Biochemist: The target is a DUF4375 domain-containing protein from Planctomyces sp. SH-PL14.

Target sequence: MTIQQMQQFRGSSEDLSRRLVRAGIAFETIARDRIDFAEGVSQELQDLGNSILATWDWEAPFCPESVYMFQLRKAMRETLIVPGAPQYGDTLSALEAYIEAAEDADLADEFAAAEVRRDHQTVEGLALMFNWTDDNVDDLFRLAATK

Starting minibinder: HHHEEEEEEEEEEEEEREIRREFFRALKRVRRKAKSMGPEDAKELAESVFEEFLKEFNADNEEIRKKLENMHEFFKFSIEIAAAQKEDEEEEES

Backbone model:
């Protein structure tokens, strides 16, 4: 195993750890083929964790814990609402139109912040708005990190 | 009197947080059920949930009501987005 392969595995393992924590799944260790769940984790949560592991993309780039809001905005400008139908436009334009129409200062302030964490409530709202999976959001943050 | 005022403020703030949290959970549940519906049916479900939620929590506070209305309108928009995404996926497969 090369140094690059070890770094990729560590980054991917960290991303998986954050996914499990977000799902409320307590664990002790992670391997490519198993999760060592903490004592008292329900069978339902263990099944969910194993399902996440079974489809986990170990080759995906590390997802940053946070990005600057300007990076997220640039990534959203490049992200179509409907990938195959550009006439629906990009996600940033839709978000900005919604913020303006809502006339909600608290909402506007959330998207005026300098930085946004991957696990922040604001990101959960974006995922609901655009019907994004956790994988979609991870990819958005990976893209934002390049901006 | 100070203790009573402080307890009422804390109860009111906690109720506000609970109201917003419960509504967000309700919207997530609608999104899950809506996967098997057309957008018109999904919007009807969302409207029904919103109306029942307002009755259950008796949301007379104007600021809270405005925020819930914004969340409701936001969610109806997201239903249209999900429907458009699903149509695109079906086209790609054919």
């Amino acid at each position: 195993m090369t140094i690059q392969q070890m770094q990729q595995f560590r980054g991917s393992s960290e991303d998986l750890s954050r996914r499990l924590v977000r799902a409320g799944i307590a664990f002790e260790t992670i391997a490519r083929d198993r999760i060592d769940f903490a004592e008292g984790v329900s069978q339902e949560l263990q099944d969910l964790g194993n399902s996440i592991l079974a489809t986990w993309d170990w080759e995906a780039p590390f997802c940053p814990e946070s990005v600057y809001m300007f990076q997220l905005r640039k990534a959203m400008r490049e992200t179509l609402i409907v990938p195959g139908a550009p006439q629906y436009g990009d996600t940033l334009s839709a978000l900005e139109a919604y913020i303006e129409a809502a006339e909600d200062a608290d909402l506007a302030d959330e998207f005026a912040a300098a930085e946004v964490r991957r696990d922040h409530q604001t990101v959960e709202g974006l995922a609901l708005m655009f019907n994004w999976t956790d994988d979609n959001v991870d990819d958005l943050f990976r893209l934002a990190a390049t901006k | 009197h100070h203790h009573e005022e402080e307890e009422e403020e804390e109860e009111e703030e906690e109720e506000e947080r609970e109201i917003r949290r419960e509504f967000f959970r309700a919207l997530k549940r609608v999104r899950r059920k809506a996967k098997s519906m057309g957008p018109e049916d999904a919007k009807e479900l969302a409207e029904s949930v919103f109306e029942e939620f307002l009755k259950e929590f008796n949301a007379d506070n104007e600021e809270i009501r405005k925020k819930l209305e914004n969340m409701h309108e936001f969610f109806k928009f997201s239903i249209e987005i999900a429907a458009a995404q699903k149509e695109d996926e079906e086209e790609e497969e054919s």

Structural biologist: All structures and binding outcomes here are predictions from modeled complexes, not measurements.

Biochemist: The first step is R17->L, in the binder's second helix, where arginine has no steady target contact. True or false: it strengthens binding.

Structural biologist: True, predicted binding improves. Leucine only grazes target Q121, so the contacts don't explain the gain. The edit joins the running best.

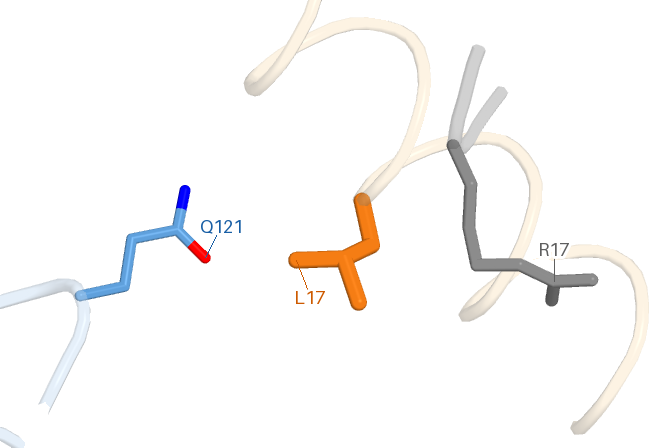
R17->L near target Q121, with the old side chain gray, the new one orange and target residues blue. Here and below, any dashes link polar atoms that lie close in one sampled model; the text follows the consensus of the predictions, so the two can differ.

Biochemist: In the same helix, binder K28 forms a salt bridge with target E124. Is K28->H bad news?

Structural biologist: Yes, modeled binding suffers badly. Histidine rests against target L128 but, being mostly uncharged, probably cannot replace the ion pair. We keep lysine.

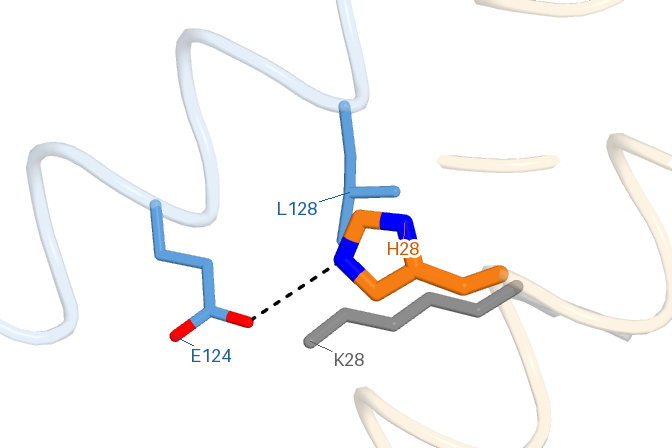
K28->H with target E124 and L128.

Biochemist: Binder K66, in the fourth helix, brushes target A102 and E103. Relative to the running best, does K66->E bind tighter or looser?

Structural biologist: Looser, by prediction, so lysine stays. Glutamate finds no lasting contact, and its charge may be unwelcome near this acidic stretch.

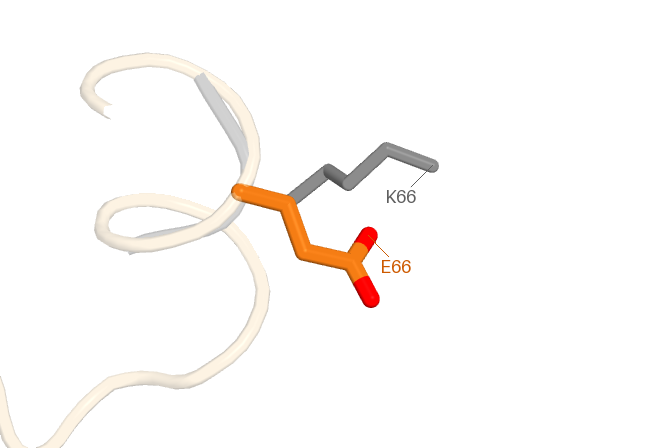
K66->E, with the old binder laid onto the new pose and no target residue close enough to draw.

Biochemist: Binder Q85, also in the fourth helix, hydrogen-bonds to target N131 and the backbone of target I81 and F130. Your verdict on Q85->M: help, hindrance or neither?

Structural biologist: A large predicted hindrance, and we drop it. The binder can no longer be placed reliably, likely because methionine lacks the amide that makes those bonds.

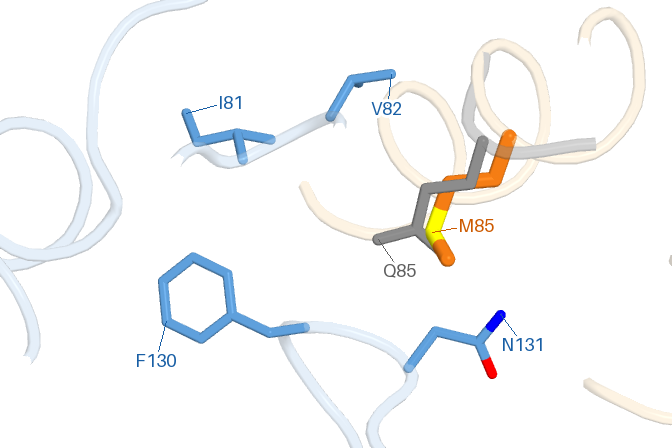
Q85->M with target I81, V82, F130 and N131.

Biochemist: The binder's own I81 sits against target I81 and F130. True or false: I81->L strengthens binding.

Structural biologist: False; computed binding gets much weaker. Leucine keeps target I81 but loses F130, and binder Q85 loses its bond to target I81. Moving the side chain's branch point apparently spoils a close fit. Isoleucine stays.

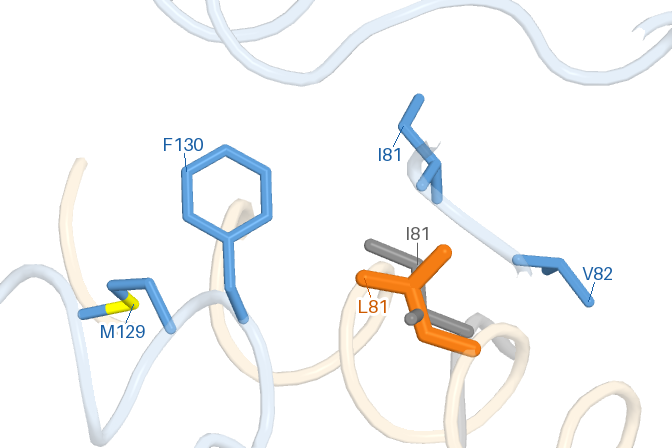
Binder I81->L with target I81, V82, M129 and F130.

Biochemist: Binder R31, in the second helix, hydrogen-bonds to target L128's backbone and to N131, which it also lies against. Does R31->S spell trouble?

Structural biologist: Yes, predicted binding falls sharply, with no trustworthy binding mode. Serine is presumably too short to reach those partners, so we retain arginine.

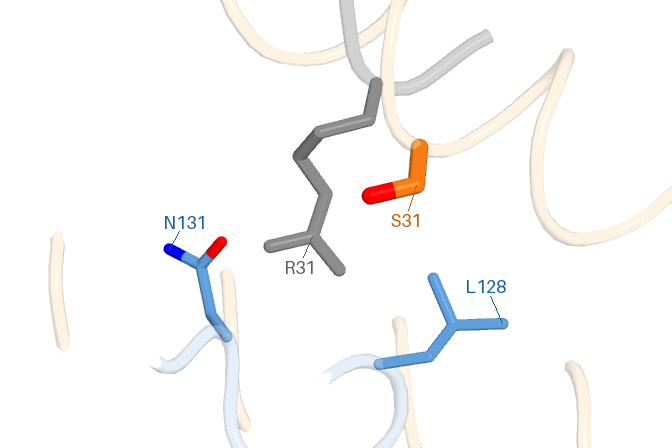
R31->S with target L128 and N131.

Biochemist: Binder S78, in the fourth helix, nestles against target M129. Is S78->Y a tighter or a looser binder?

Structural biologist: Far looser in the model, and its placement is uncertain. There is probably no room for a ring against that target helix. Serine remains.

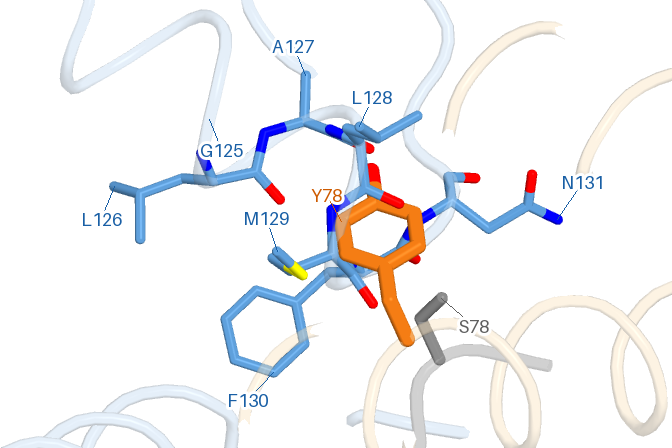
S78->Y laid onto the earlier design's pose, with target G125 through N131.

Biochemist: Binder R20, in the second helix, makes a salt bridge with target E110. Does R20->T help, hinder or do neither?

Structural biologist: It hinders greatly, by prediction, and is discarded. Threonine just skims target Q121, the binder shifts, and its N70 leaves target A102. The long, charged arginine may help hold the orientation.

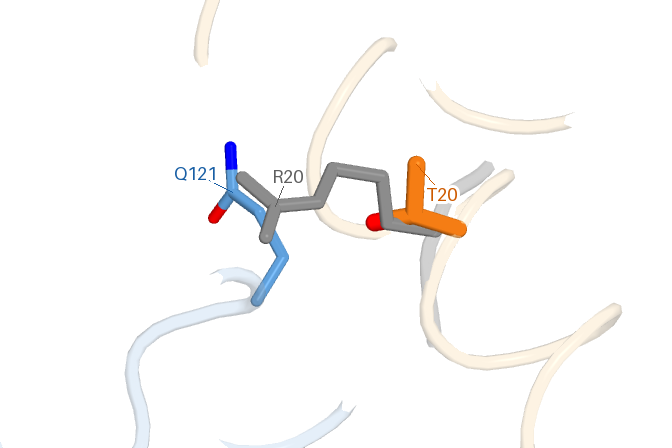
R20->T near target Q121, with the old binder laid onto the new pose.

Biochemist: Binder F24, one turn along, lies on target E124, G125 and L128. True or false: F24->W improves binding.

Structural biologist: False; modeled binding is much weaker. Tryptophan keeps G125 and L128 but loses E124, while binder L27 comes off L128. The wide, rigid ring seems to disturb its neighbors, and we leave it out.

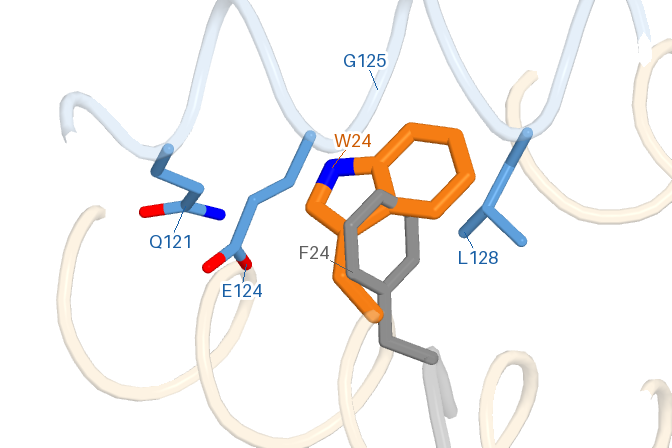
F24->W with target Q121, E124, G125 and L128.

Biochemist: Binder K67, in the fourth helix, touches target D104 and forms a salt bridge with D106. Is K67->R bad news?

Structural biologist: Yes, predicted binding suffers. Arginine preserves the bridge but loses D104, suggesting that shape matters as well as charge. Lysine stays.

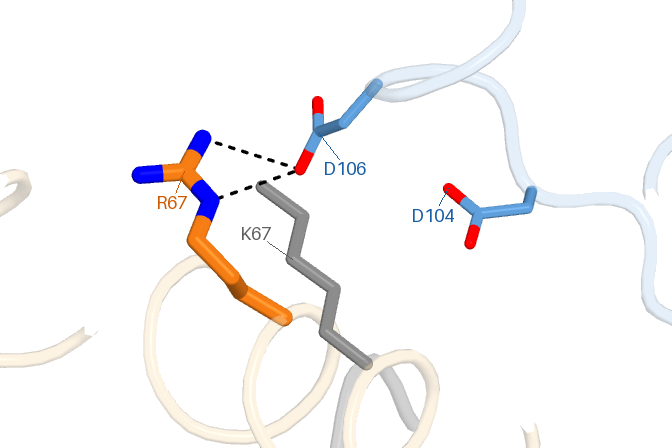
K67->R with target D104 and D106.

Biochemist: Binder F75, in that helix too, leans on target L128. Tighter or looser with F75->V?

Structural biologist: Much looser, as computed, with no dependable arrangement of the complex. Valine likely leaves a gap and supports the helix poorly. We keep phenylalanine.

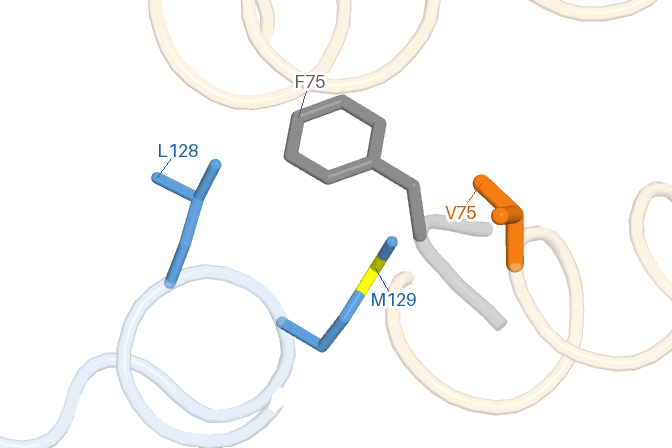
F75->V with target L128 and M129.

Biochemist: Binder D88, late in the fourth helix, touches V82 and G84 in a target loop and hydrogen-bonds to that glycine's backbone. Your verdict on D88->Y?

Structural biologist: A help, the prediction says. Tyrosine keeps those contacts and adds target A85, although binder R20 loses its bridge to target E110. The ring probably covers this nonpolar loop better than a carboxylate does. The running best is now R17->L/D88->Y.

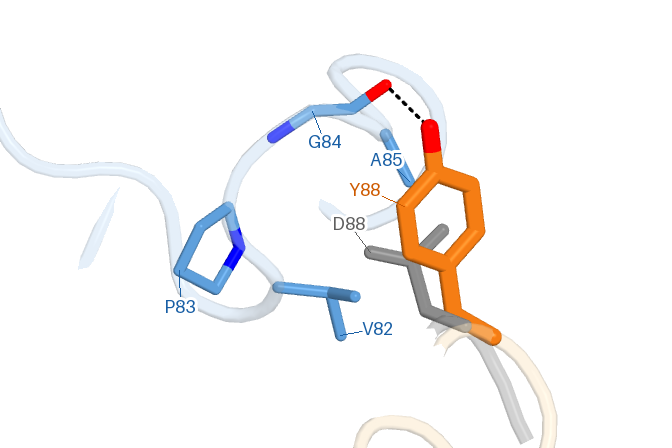
Binder D88->Y with target V82, P83, G84 and A85.

Biochemist: Binder Q85 still bonds to target N131 and the backbone of target I81 and F130. True or false: Q85->F strengthens binding.

Structural biologist: False; predicted binding gets far weaker, and the binder has no convincing placement. As with methionine, nonpolar bulk seems no substitute for hydrogen bonds. Glutamine stays.

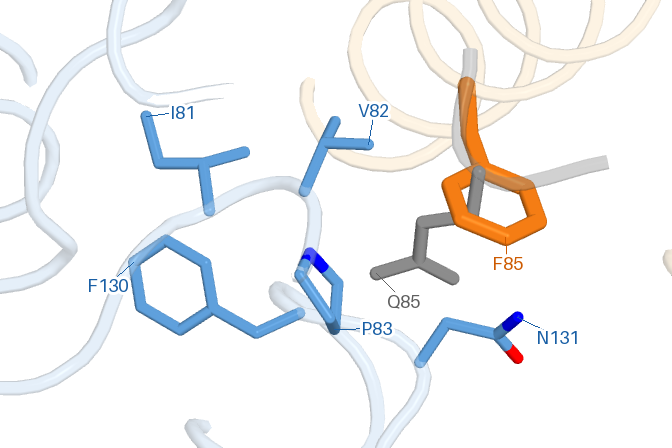
Q85->F with target I81, V82, P83, F130 and N131.

Biochemist: Binder N70, in the fourth helix, bonds through its backbone to target Y98. It also touches target A102 and bonds to that backbone. Does N70->D hurt?

Structural biologist: Yes, severely in the model, so we reject it. The Y98 bond survives, but aspartate loses A102 and sits near target D104. It cannot donate a hydrogen bond as the amide does, and the like charges probably repel.

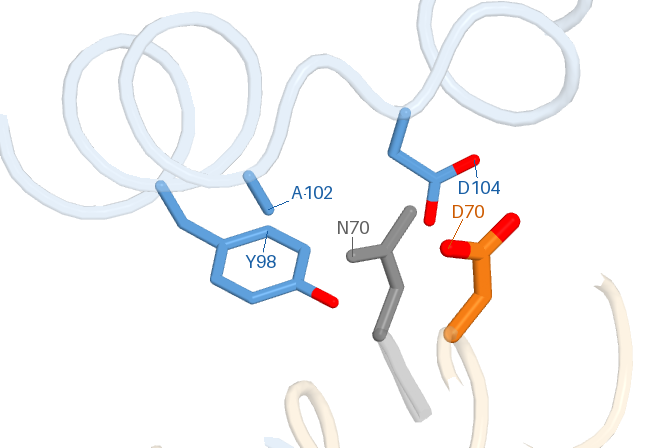
N70->D with target Y98, A102 and D104.

Biochemist: Back to binder F24, resting on target E124, G125 and L128. Relative to the running best, is F24->R tighter or looser?

Structural biologist: Tighter, by prediction. Arginine lies along E124, forms a salt bridge with it and hydrogen-bonds to target R22's backbone. Elsewhere, binder K67 gains a bond to target Q121, and binder F75 leaves target L128. A flexible cation seems to suit this acidic spot better than either ring. The running best becomes R17->L/F24->R/D88->Y.

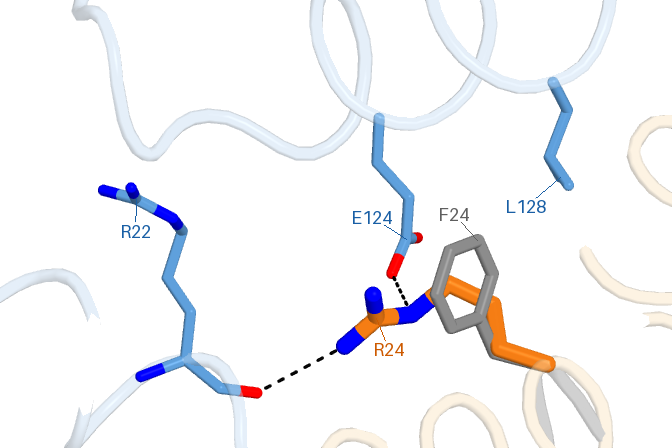
F24->R with target R22, E124 and L128, the old binder laid onto the new pose.

Biochemist: Binder M71, in the fourth helix, presses against target L128. Is M71->I a help, a hindrance or neither?

Structural biologist: A major predicted hindrance. Isoleucine makes no stable target contact, binder L27 slips off L128, and binder R24 loses its bond to target R22. Methionine's unbranched reach is likely what fits, so it stays.

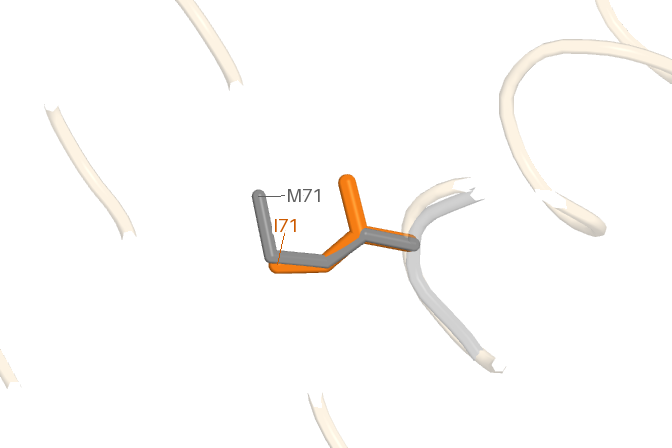
M71->I, with the old binder laid onto the new pose and no target residue within drawing distance.

Biochemist: Binder A84, further along that helix, sits against the target's Y88. True or false: A84->G strengthens binding.

Structural biologist: False; computed binding gets much weaker. Glycine hardly meets the ring. Removing the methyl probably costs both packing and helix stability, so we keep alanine.

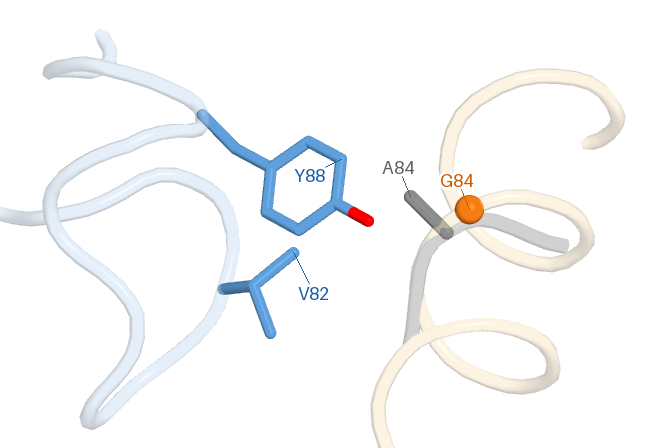
Binder A84->G with target V82 and Y88.

Biochemist: Binder R31 now lies against target N131 and hydrogen-bonds to it. Is R31->V bad news?

Structural biologist: Yes, predicted binding drops steeply. Valine only brushes target L128 and N131. The binder shifts, its R20 loses a salt bridge to target E124, and its R21 loses bonds to the backbone of target V21 and R22. Like serine, valine presumably lacks the reach, and arginine stays.

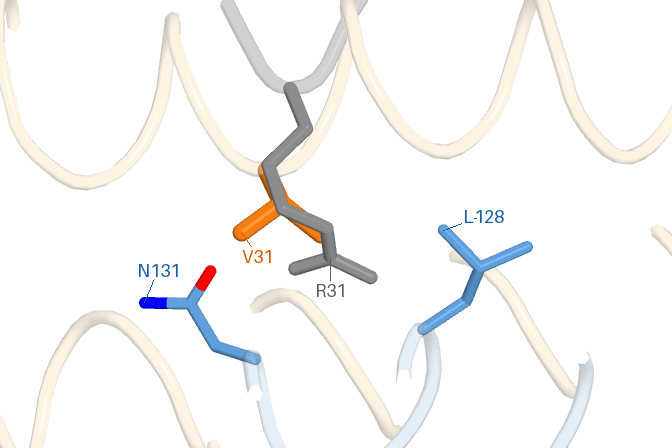
R31->V with target L128 and N131, the old binder laid onto the new pose.

Biochemist: Which design comes out best overall?

Structural biologist: R17->L/F24->R/D88->Y, which is predicted to bind far better than the start, with a confidently modeled interface.

Its sequence: HHHEEEEEEEEEEEEELEIRREFRRALKRVRRKAKSMGPEDAKELAESVFEEFLKEFNADNEEIRKKLENMHEFFKFSIEIAAAQKEYEEEEES

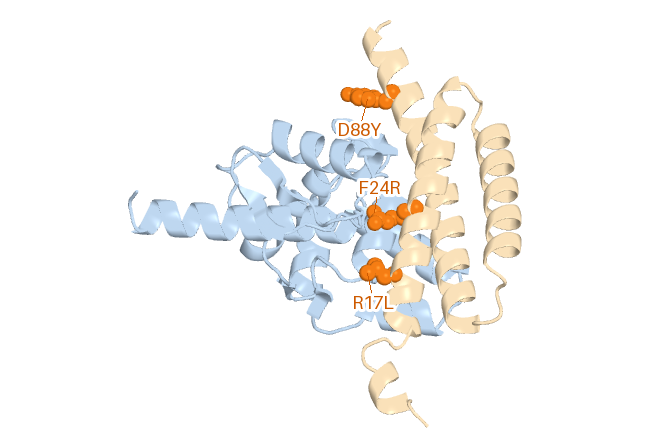
The whole final complex, target pale blue and binder pale orange, with side chains that differ from the start as orange spheres.

Biochemist: So what does this target want from a binder?

Structural biologist: The predictions favor a closely fitted nonpolar center. Binder L27, M71, F74 and F77 cover the target's helical patch around L128 and M129, and binder I81 meets target I81 and F130. Position 78 does best small, 84 with alanine's methyl, and 88 with a ring over the target's V82 to A85 loop.

Around that, they favor long, positive side chains: arginines at binder 20 and 24 for target E124, arginine at 31 for target N131, and lysines at 66 and 67, near target D104 and Q121. Binder K28, N70, F75 and Q85 are worth keeping, as replacing them lowers predicted binding, though they make no steady target contact in the final model. Leucine at 17 is favored for no clear reason.

The models argue against acids at binder 66 or 70, short residues at 20 or 31, nonpolar ones at 85, and larger rings at 24 or 78. Even conservative swaps at 67, 71 and 81 are disfavored, so side-chain shape appears to matter as much as chemical class.